Designing an antibody against a glutaredoxin family protein

The target was a glutaredoxin family protein from a Spirochaetales bacterium: MSIYEKIPFMQEAGNSTGHEVTVYALSTCGFCKRAIAYLKEKNVAFRYVYVDTLPQDVRQELKTTLRDTFQRSLLYPYLVVDGNQVVTGFVKEKWDELIGITPSGT

The starting antibody Fv, with heavy (H:) and light (L:) chains each numbered sequentially, was: VH: EVQLVESGGGLVQPGGSLRLSCAASGFTISSYRMHWVRQAPGKGLEWVASINPNVGSTYYADSVKGRFTISADTSKNTAYLQMNSLRAEDTAVYYCARDLADGFFAYVLGYWGQGTLVTVSS VL: DIQMTQSPSSLSASVGDRVTITCRASQSIPNLLAWYQQKPGKAPKLLIYSAKNLDSGVPSRFSGSRSGTDFTLTISSLQPEDFATYYCQQNPGNRLTFGQGTKVEIK

The predicted pose of the binder on its target:
Amino acid sequence: MSIYEKIPFMQEAGNSTGHEVTVYALSTCGFCKRAIAYLKEKNVAFRYVYVDTLPQDVRQELKTTLRDTFQRSLLYPYLVVDGNQVVTGFVKEKWDELIGITPSGT
Amino acid sequence: EVQLVESGGGLVQPGGSLRLSCAASGFTISSYRMHWVRQAPGKGLEWVASINPNVGSTYYADSVKGRFTISADTSKNTAYLQMNSLRAEDTAVYYCARDLADGFFAYVLGYWGQGTLVTVSS
Amino acid sequence: DIQMTQSPSSLSASVGDRVTITCRASQSIPNLLAWYQQKPGKAPKLLIYSAKNLDSGVPSRFSGSRSGTDFTLTISSLQPEDFATYYCQQNPGNRLTFGQGTKVEIK
Repeated sequence: MSIYEKIPFMQEAGNSTGHEVTVYALSTCGFCKRAIAYLKEKNVAFRYVYVDTLPQDVRQELKTTLRDTFQRSLLYPYLVVDGNQVVTGFVKEKWDELIGITPSGT
Repeated sequence: EVQLVESGGGLVQPGGSLRLSCAASGFTISSYRMHWVRQAPGKGLEWVASINPNVGSTYYADSVKGRFTISADTSKNTAYLQMNSLRAEDTAVYYCARDLADGFFAYVLGYWGQGTLVTVSS
Repeated sequence: DIQMTQSPSSLSASVGDRVTITCRASQSIPNLLAWYQQKPGKAPKLLIYSAKNLDSGVPSRFSGSRSGTDFTLTISSLQPEDFATYYCQQNPGNRLTFGQGTKVEIK
């Protein structure tokens, strides 16, 4: 069973942007909560998990896998788009671009 | 058991059309990215097209953009490659492939069909 | 677009030899690189994903590594069934790029 099959992602309904959107977050992280609230406000279909709520062995394996795959420090929120592009931290402009969120007034 | 079976290859004249099919079993096609990869005789692998049915996105190699269309029919658990305006350089074995896992390991081609030969010749 | 330069294009080796094949990316990329084996008349088979991870059932004599933009496939002790063509592949921007292939032949 791959590490990703062990992750109890929360699925958020919304409109498809044409991209797969996954957010790794911490339950105690204000930026993470703002990012998740932003995606909900924009009615984006996405999935997320609070990494700090995972069993210790699953949490450690996930952290190792993400770091090794993307060659990036684990800074939360950790956005993965289409399984191959990463943004660390809630950088709204970068999130909009990669996810395919149309800027306000466009 | 995951299986992919291509069909629809054959001999076609330049400027003609063919539709390739990739019949899938052992999984639900709507859950995985599907890909077409071709190999000209004696040559290397060349990616052609990809579809992600979960989000409705498609991607094409520049060499086929505007001429080929990838699609999926979830009711038949089958992916398709519609090839129009065929050229001699499109002659190849066409492989259907699936991602290794749903939602993970993007574009890691874990499962492959046997291939179907398309020959574009007068 | 990112170019993948695979080397060598061919090599001759004997059973038991250590074989090394390299793919160089034209710019820095994530560890989203896969290696495939293809035998004549057969479909490609996944060997390694994410630069270092063996697919299920792949013998441990196969290994993958990375140094900067250079990705390497190593066969520690070549076996008769390993004579094949090997391809690297990556997927920046949802577009797949294969190396040109390395044919491993019997010496």

All structures and effects on binding described here were computed, not measured.

The first mutant swapped H:Val55 to Ile, and its predicted grip on the target was looser than before. In CDR-H2, valine had rested against the target's Gly18, His19 and Glu20 while its backbone hydrogen-bonded to Ser16 (residues without a prefix are the target's). Isoleucine kept only the Glu20 contact, suggesting that it sat less well against this loop.

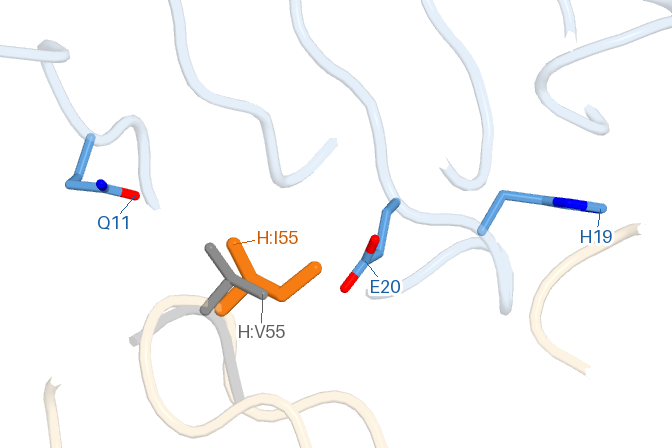
H:Val55 to Ile near Gln11, His19 and Glu20, with the old binder laid onto the new pose, the old side chain gray, the new one orange and target residues blue. These views use one predicted model apiece and draw its polar contacts as dashes; the discussion ignores those that don't recur across predictions.

Swapping L:Pro92 to Phe in CDR-L3 gave a much stronger predicted binder than the starting design. Proline had made no steady contact, whereas the phenyl ring lay against Gln85, probably covering unused surface. Gln71 also gained contacts with L:Pro30 and the framework residue L:Arg66, although H:Phe104 left Phe9 and Arg47. This became the best design so far.

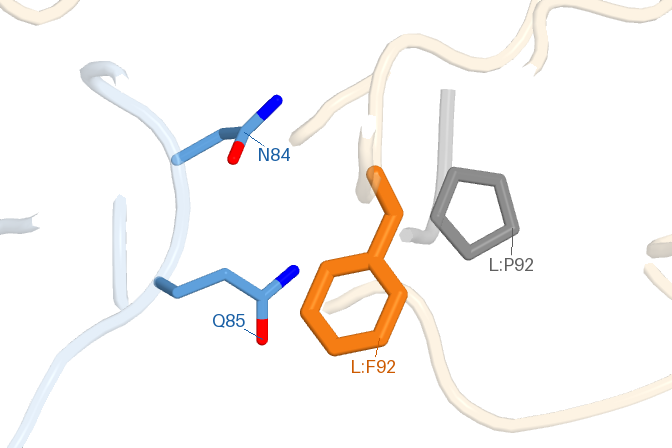
L:Pro92 to Phe, with Asn84 and Gln85.

When L:Pro30 was swapped to Gln, predicted binding fell sharply, and the swap was dropped. This CDR-L1 proline had touched Phe70 and Gln71, but glutamine held only Phe70. Next door, L:Asn31 lost its packing and backbone-to-backbone hydrogen bond with Thr69. The rigid proline may have kept the loop in shape for that pairing.

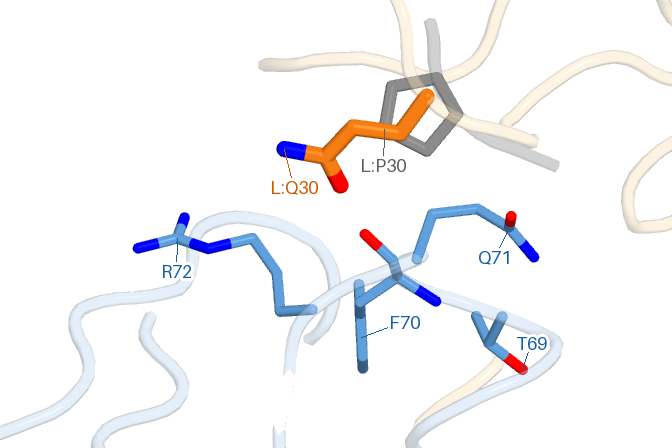
L:Pro30 to Gln, with Thr69, Phe70, Gln71 and Arg72.

With H:Val55 to Thr and L:Gly93 to Ser, the modelled grip was about as tight as before, and neither swap was kept. Threonine, similar in shape to valine, still lay against Gly18, His19 and Glu20. The backbone hydrogen bond to Ser16 disappeared, as did the one from L:Gly93 to Asn84. New hydrogen bonds to Gly18, Thr69 and Gln85 may have compensated.

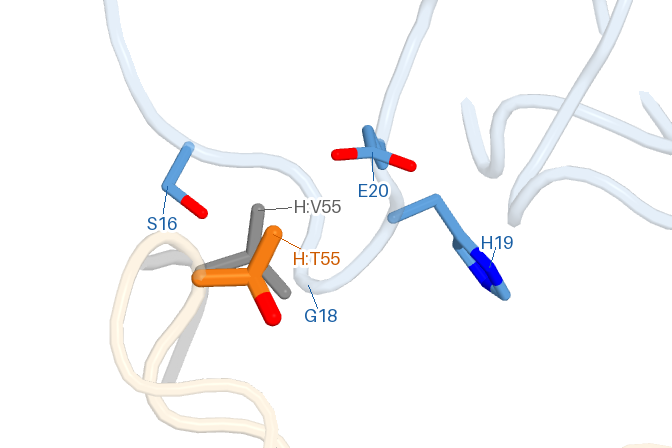
H:Val55 to Thr, with Ser16, Gly18, His19 and Glu20.

The mutant combining H:Asn54 to Arg with L:Ser50 to His was a stronger predicted binder and became the best design so far. Asparagine had only grazed Glu20, while the long, positive arginine formed a salt bridge with it, despite coming near the like-charged Arg47. In CDR-L2, histidine packed against Thr69, which serine had scarcely reached. This comparison alone could not divide the credit.

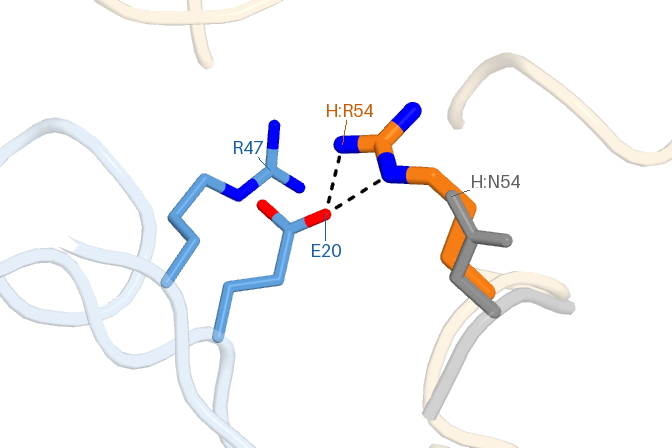
H:Asn54 to Arg, with Glu20 and Arg47.

On applying H:Asp102 to Tyr and L:Gly93 to Ser, computed binding stayed about level, so both were set aside. The CDR-H3 aspartate had bridged to Arg47 but also sat near the negative Glu20. Tyrosine kept the contact with Tyr4 and gave up attraction and repulsion alike, possibly an even trade. Serine again lost the backbone bond to Asn84, though its neighbours formed new ones to that residue.

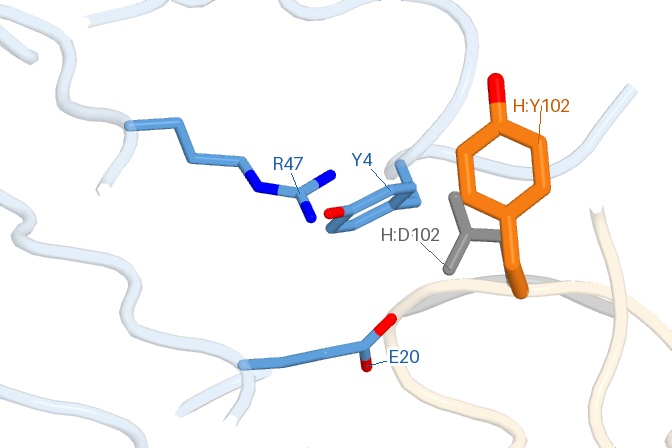
H:Asp102 to Tyr, with Tyr4, Glu20 and Arg47.

Swapping H:Gly103 to Ala and H:Tyr107 to Phe left the predicted grip essentially unchanged, and neither was retained. Glycine had brushed Tyr4 and Gly83, and alanine made similarly faint contacts with Glu20, Arg47, Asp82 and Gly83. Either aromatic ring at H:107 only skimmed Asn84, so the hydroxyl apparently contributed little.

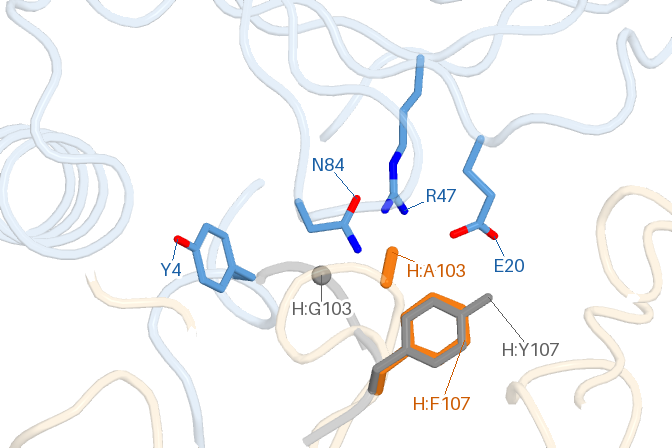
H:Gly103 to Ala and H:Tyr107 to Phe, with Tyr4, Glu20, Arg47 and Asn84.

Reverting L:His50 to Ser produced a weaker predicted binder than the best design so far. The small serine fell short of packing against Thr69, and H:Phe104 also lost touch with Phe70. Because H:Arg54 was still present, this showed that histidine made its own contribution in the model, and it stayed.

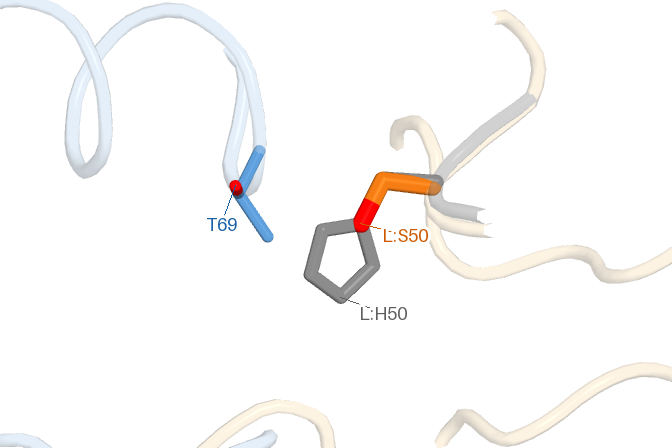
L:His50 to Ser, with Thr69.

With H:Arg33 to His and H:Phe104 to Pro, expected binding went down, and the pair was discarded. The CDR-H1 arginine had formed a salt bridge with Glu20 and a hydrogen bond to the Asp82 backbone, and the shorter histidine made neither. Phenylalanine had nestled among Tyr4, Tyr24, Thr65, Leu66 and Phe70, of which proline reached only Tyr4 and Phe70. Either loss could have explained the decline.

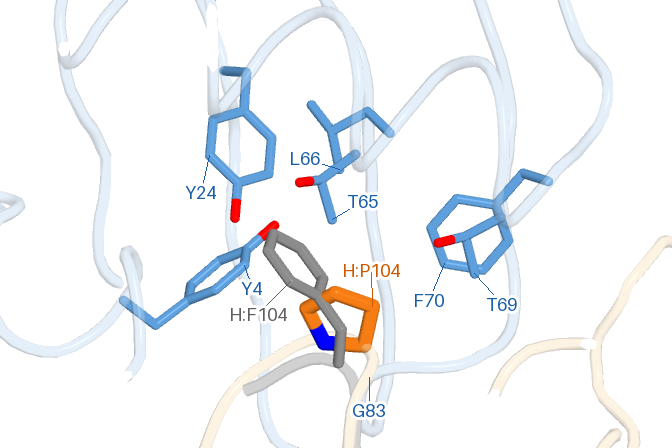
H:Phe104 to Pro, with Tyr4, Tyr24, Thr65, Leu66, Thr69, Phe70 and Gly83.

Swapping H:Phe104 to Asp on its own loosened the modelled grip, so phenylalanine remained. Aspartate kept only Tyr4 from that largely hydrophobic patch. It formed a salt bridge with Arg47, but H:Asp102 lost its own. The mutant thus seemed to sacrifice nonpolar packing merely to relocate a charge pair.

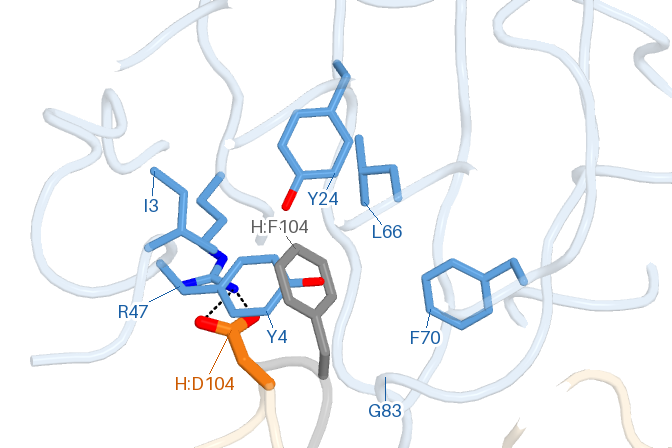
H:Phe104 to Asp, with Ile3, Tyr4, Tyr24, Arg47, Leu66, Phe70 and Gly83.

The H:Val55 to Phe mutant was a weaker predicted binder and was not carried forward. Phenylalanine preserved the Ser16 hydrogen bond and the packing against Gly18, His19 and Glu20, and H:Ser57 even gained a bond to the Gly18 backbone. The contacts did not explain the result, although both larger replacements for valine had now fared worse.

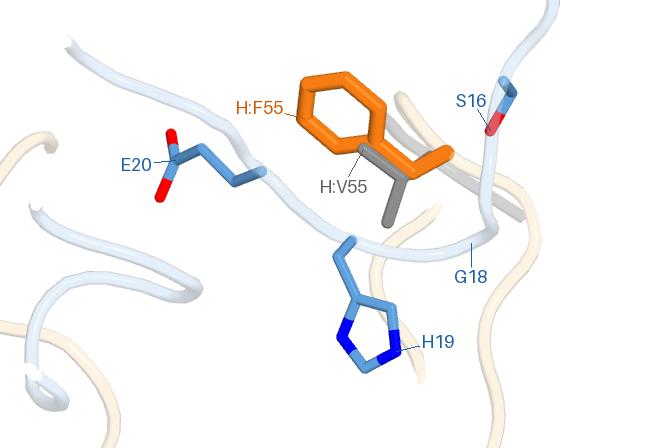
H:Val55 to Phe, with Ser16, Gly18, His19 and Glu20.

When H:Asn52 to His was paired with L:Pro30 to Leu, computed binding dropped steeply, and both were rejected. Old and new residues at H:52 hardly reached Glu20. Leucine, like glutamine earlier, kept Phe70 but lost Gln71, and L:Asn31 again lost its backbone pairing with Thr69. The repeated pattern pointed to removal of the proline, though the heavy-chain swap could not be cleared.

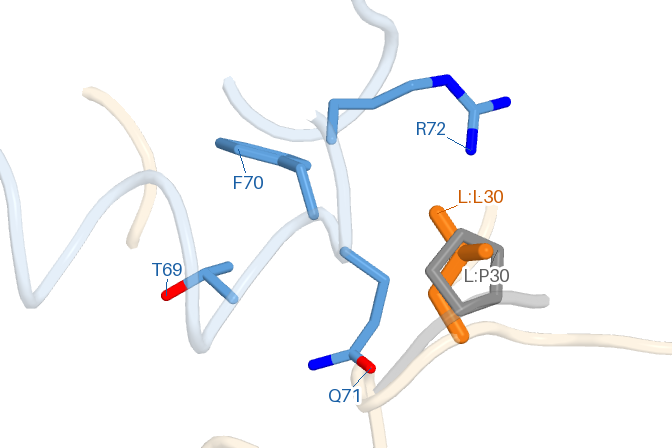
L:Pro30 to Leu, with Thr69, Phe70, Gln71 and Arg72.

Swapping H:Gly103 to Ser and H:Phe104 to Met tightened the predicted grip, giving a new best design so far. Where glycine had made only glancing contacts, serine packed against Glu20 and hydrogen-bonded to Arg47. Methionine retained Tyr4, Tyr24 and Phe70, exchanging Thr65 and Leu66 for Val80. H:Asp102 also no longer sat close to Glu20. A small hydroxyl and a flexible nonpolar chain plausibly suited these adjoining charged and greasy surfaces, but neither was tested alone.

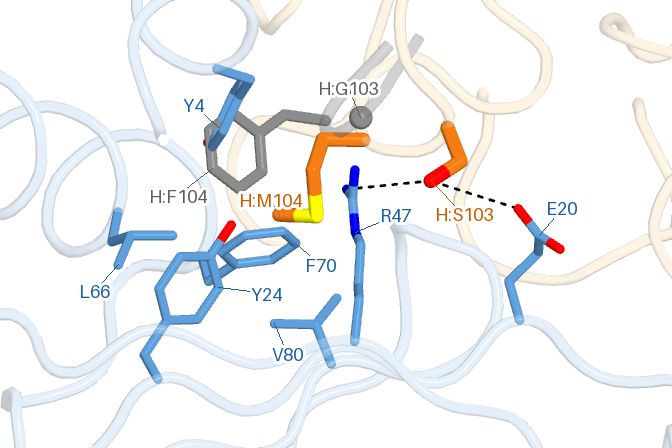
H:Gly103 to Ser and H:Phe104 to Met, with Tyr4, Glu20, Tyr24, Arg47, Leu66, Phe70 and Val80.

The mutant with H:Tyr59 to Arg and L:Asn31 to Ile was a far weaker predicted binder and was abandoned. Tyrosine had only skirted Gly18, His19 and Asp82, whereas arginine formed a salt bridge with Asp82, which lost its hydrogen bond from L:Asn94. Isoleucine packed against Asp68 and Thr69 but lost the hydrogen bonds that asparagine had made to their backbones. That was a likely cost, though the swaps were not separated.

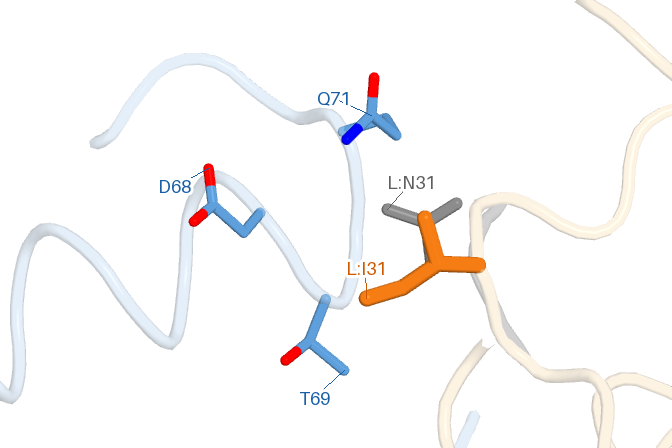
L:Asn31 to Ile, with Asp68, Thr69 and Gln71.

After H:Ser103 to Gln and H:Met104 to Tyr, expected binding declined, and neither swap was adopted. Glutamine touched Glu20 and Arg47 without serine's hydrogen bond. Tyrosine kept Tyr4 and hydrogen-bonded to Tyr24, but lost Phe70 and Val80. The salt bridge from H:Asp102 to Arg47 also vanished, suggesting that the bulkier pair fitted poorly.

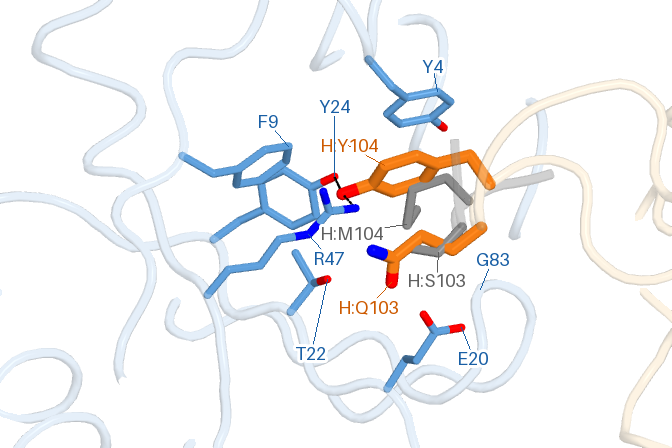
H:Ser103 to Gln and H:Met104 to Tyr, with Tyr4, Phe9, Glu20, Thr22, Tyr24, Arg47 and Gly83.

The best design overall carried H:Arg54, H:Ser103, H:Met104, L:His50 and L:Phe92. It was predicted to bind far better than the start, with a confidently modelled interface: VH: EVQLVESGGGLVQPGGSLRLSCAASGFTISSYRMHWVRQAPGKGLEWVASINPRVGSTYYADSVKGRFTISADTSKNTAYLQMNSLRAEDTAVYYCARDLADSMFAYVLGYWGQGTLVTVSS VL: DIQMTQSPSSLSASVGDRVTITCRASQSIPNLLAWYQQKPGKAPKLLIYHAKNLDSGVPSRFSGSRSGTDFTLTISSLQPEDFATYYCQQNFGNRLTFGQGTKVEIK

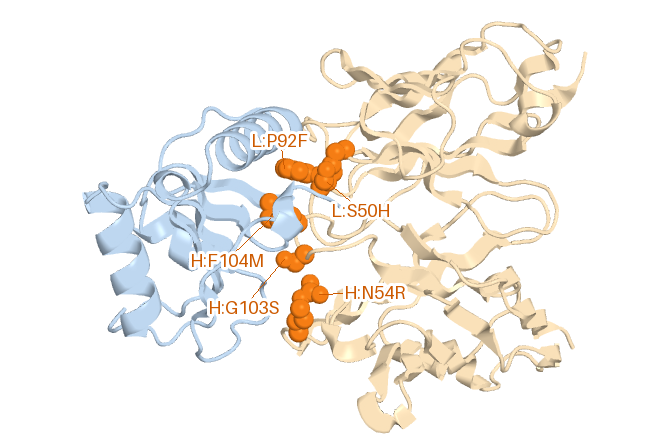
The final complex, with the target pale blue, the binder pale orange and side chains that differ from the start as orange spheres.

On the heavy chain, the predictions favored a sizeable nonpolar residue at H:104, against Tyr4, Tyr24, Phe70 and Val80, with methionine doing best when paired with serine at H:103. That serine and H:Asp102 engaged Arg47, while arginine at H:54 supplied a positive partner for Glu20. A compact residue such as valine suited H:55, beside the loop from Ser16 to Glu20. On the light chain, they favored phenylalanine at L:92 against Gln85, histidine at L:50 against Thr69, and keeping L:Pro30 and L:Asn31 along the stretch from Asp68 to Gln71.

The predictions argued against enlarging H:55, putting a charge at H:104 and, above all, disturbing CDR-L1. Every mutant that broke the backbone pairing between L:31 and Thr69 was predicted to bind far worse, even when it gained salt bridges elsewhere.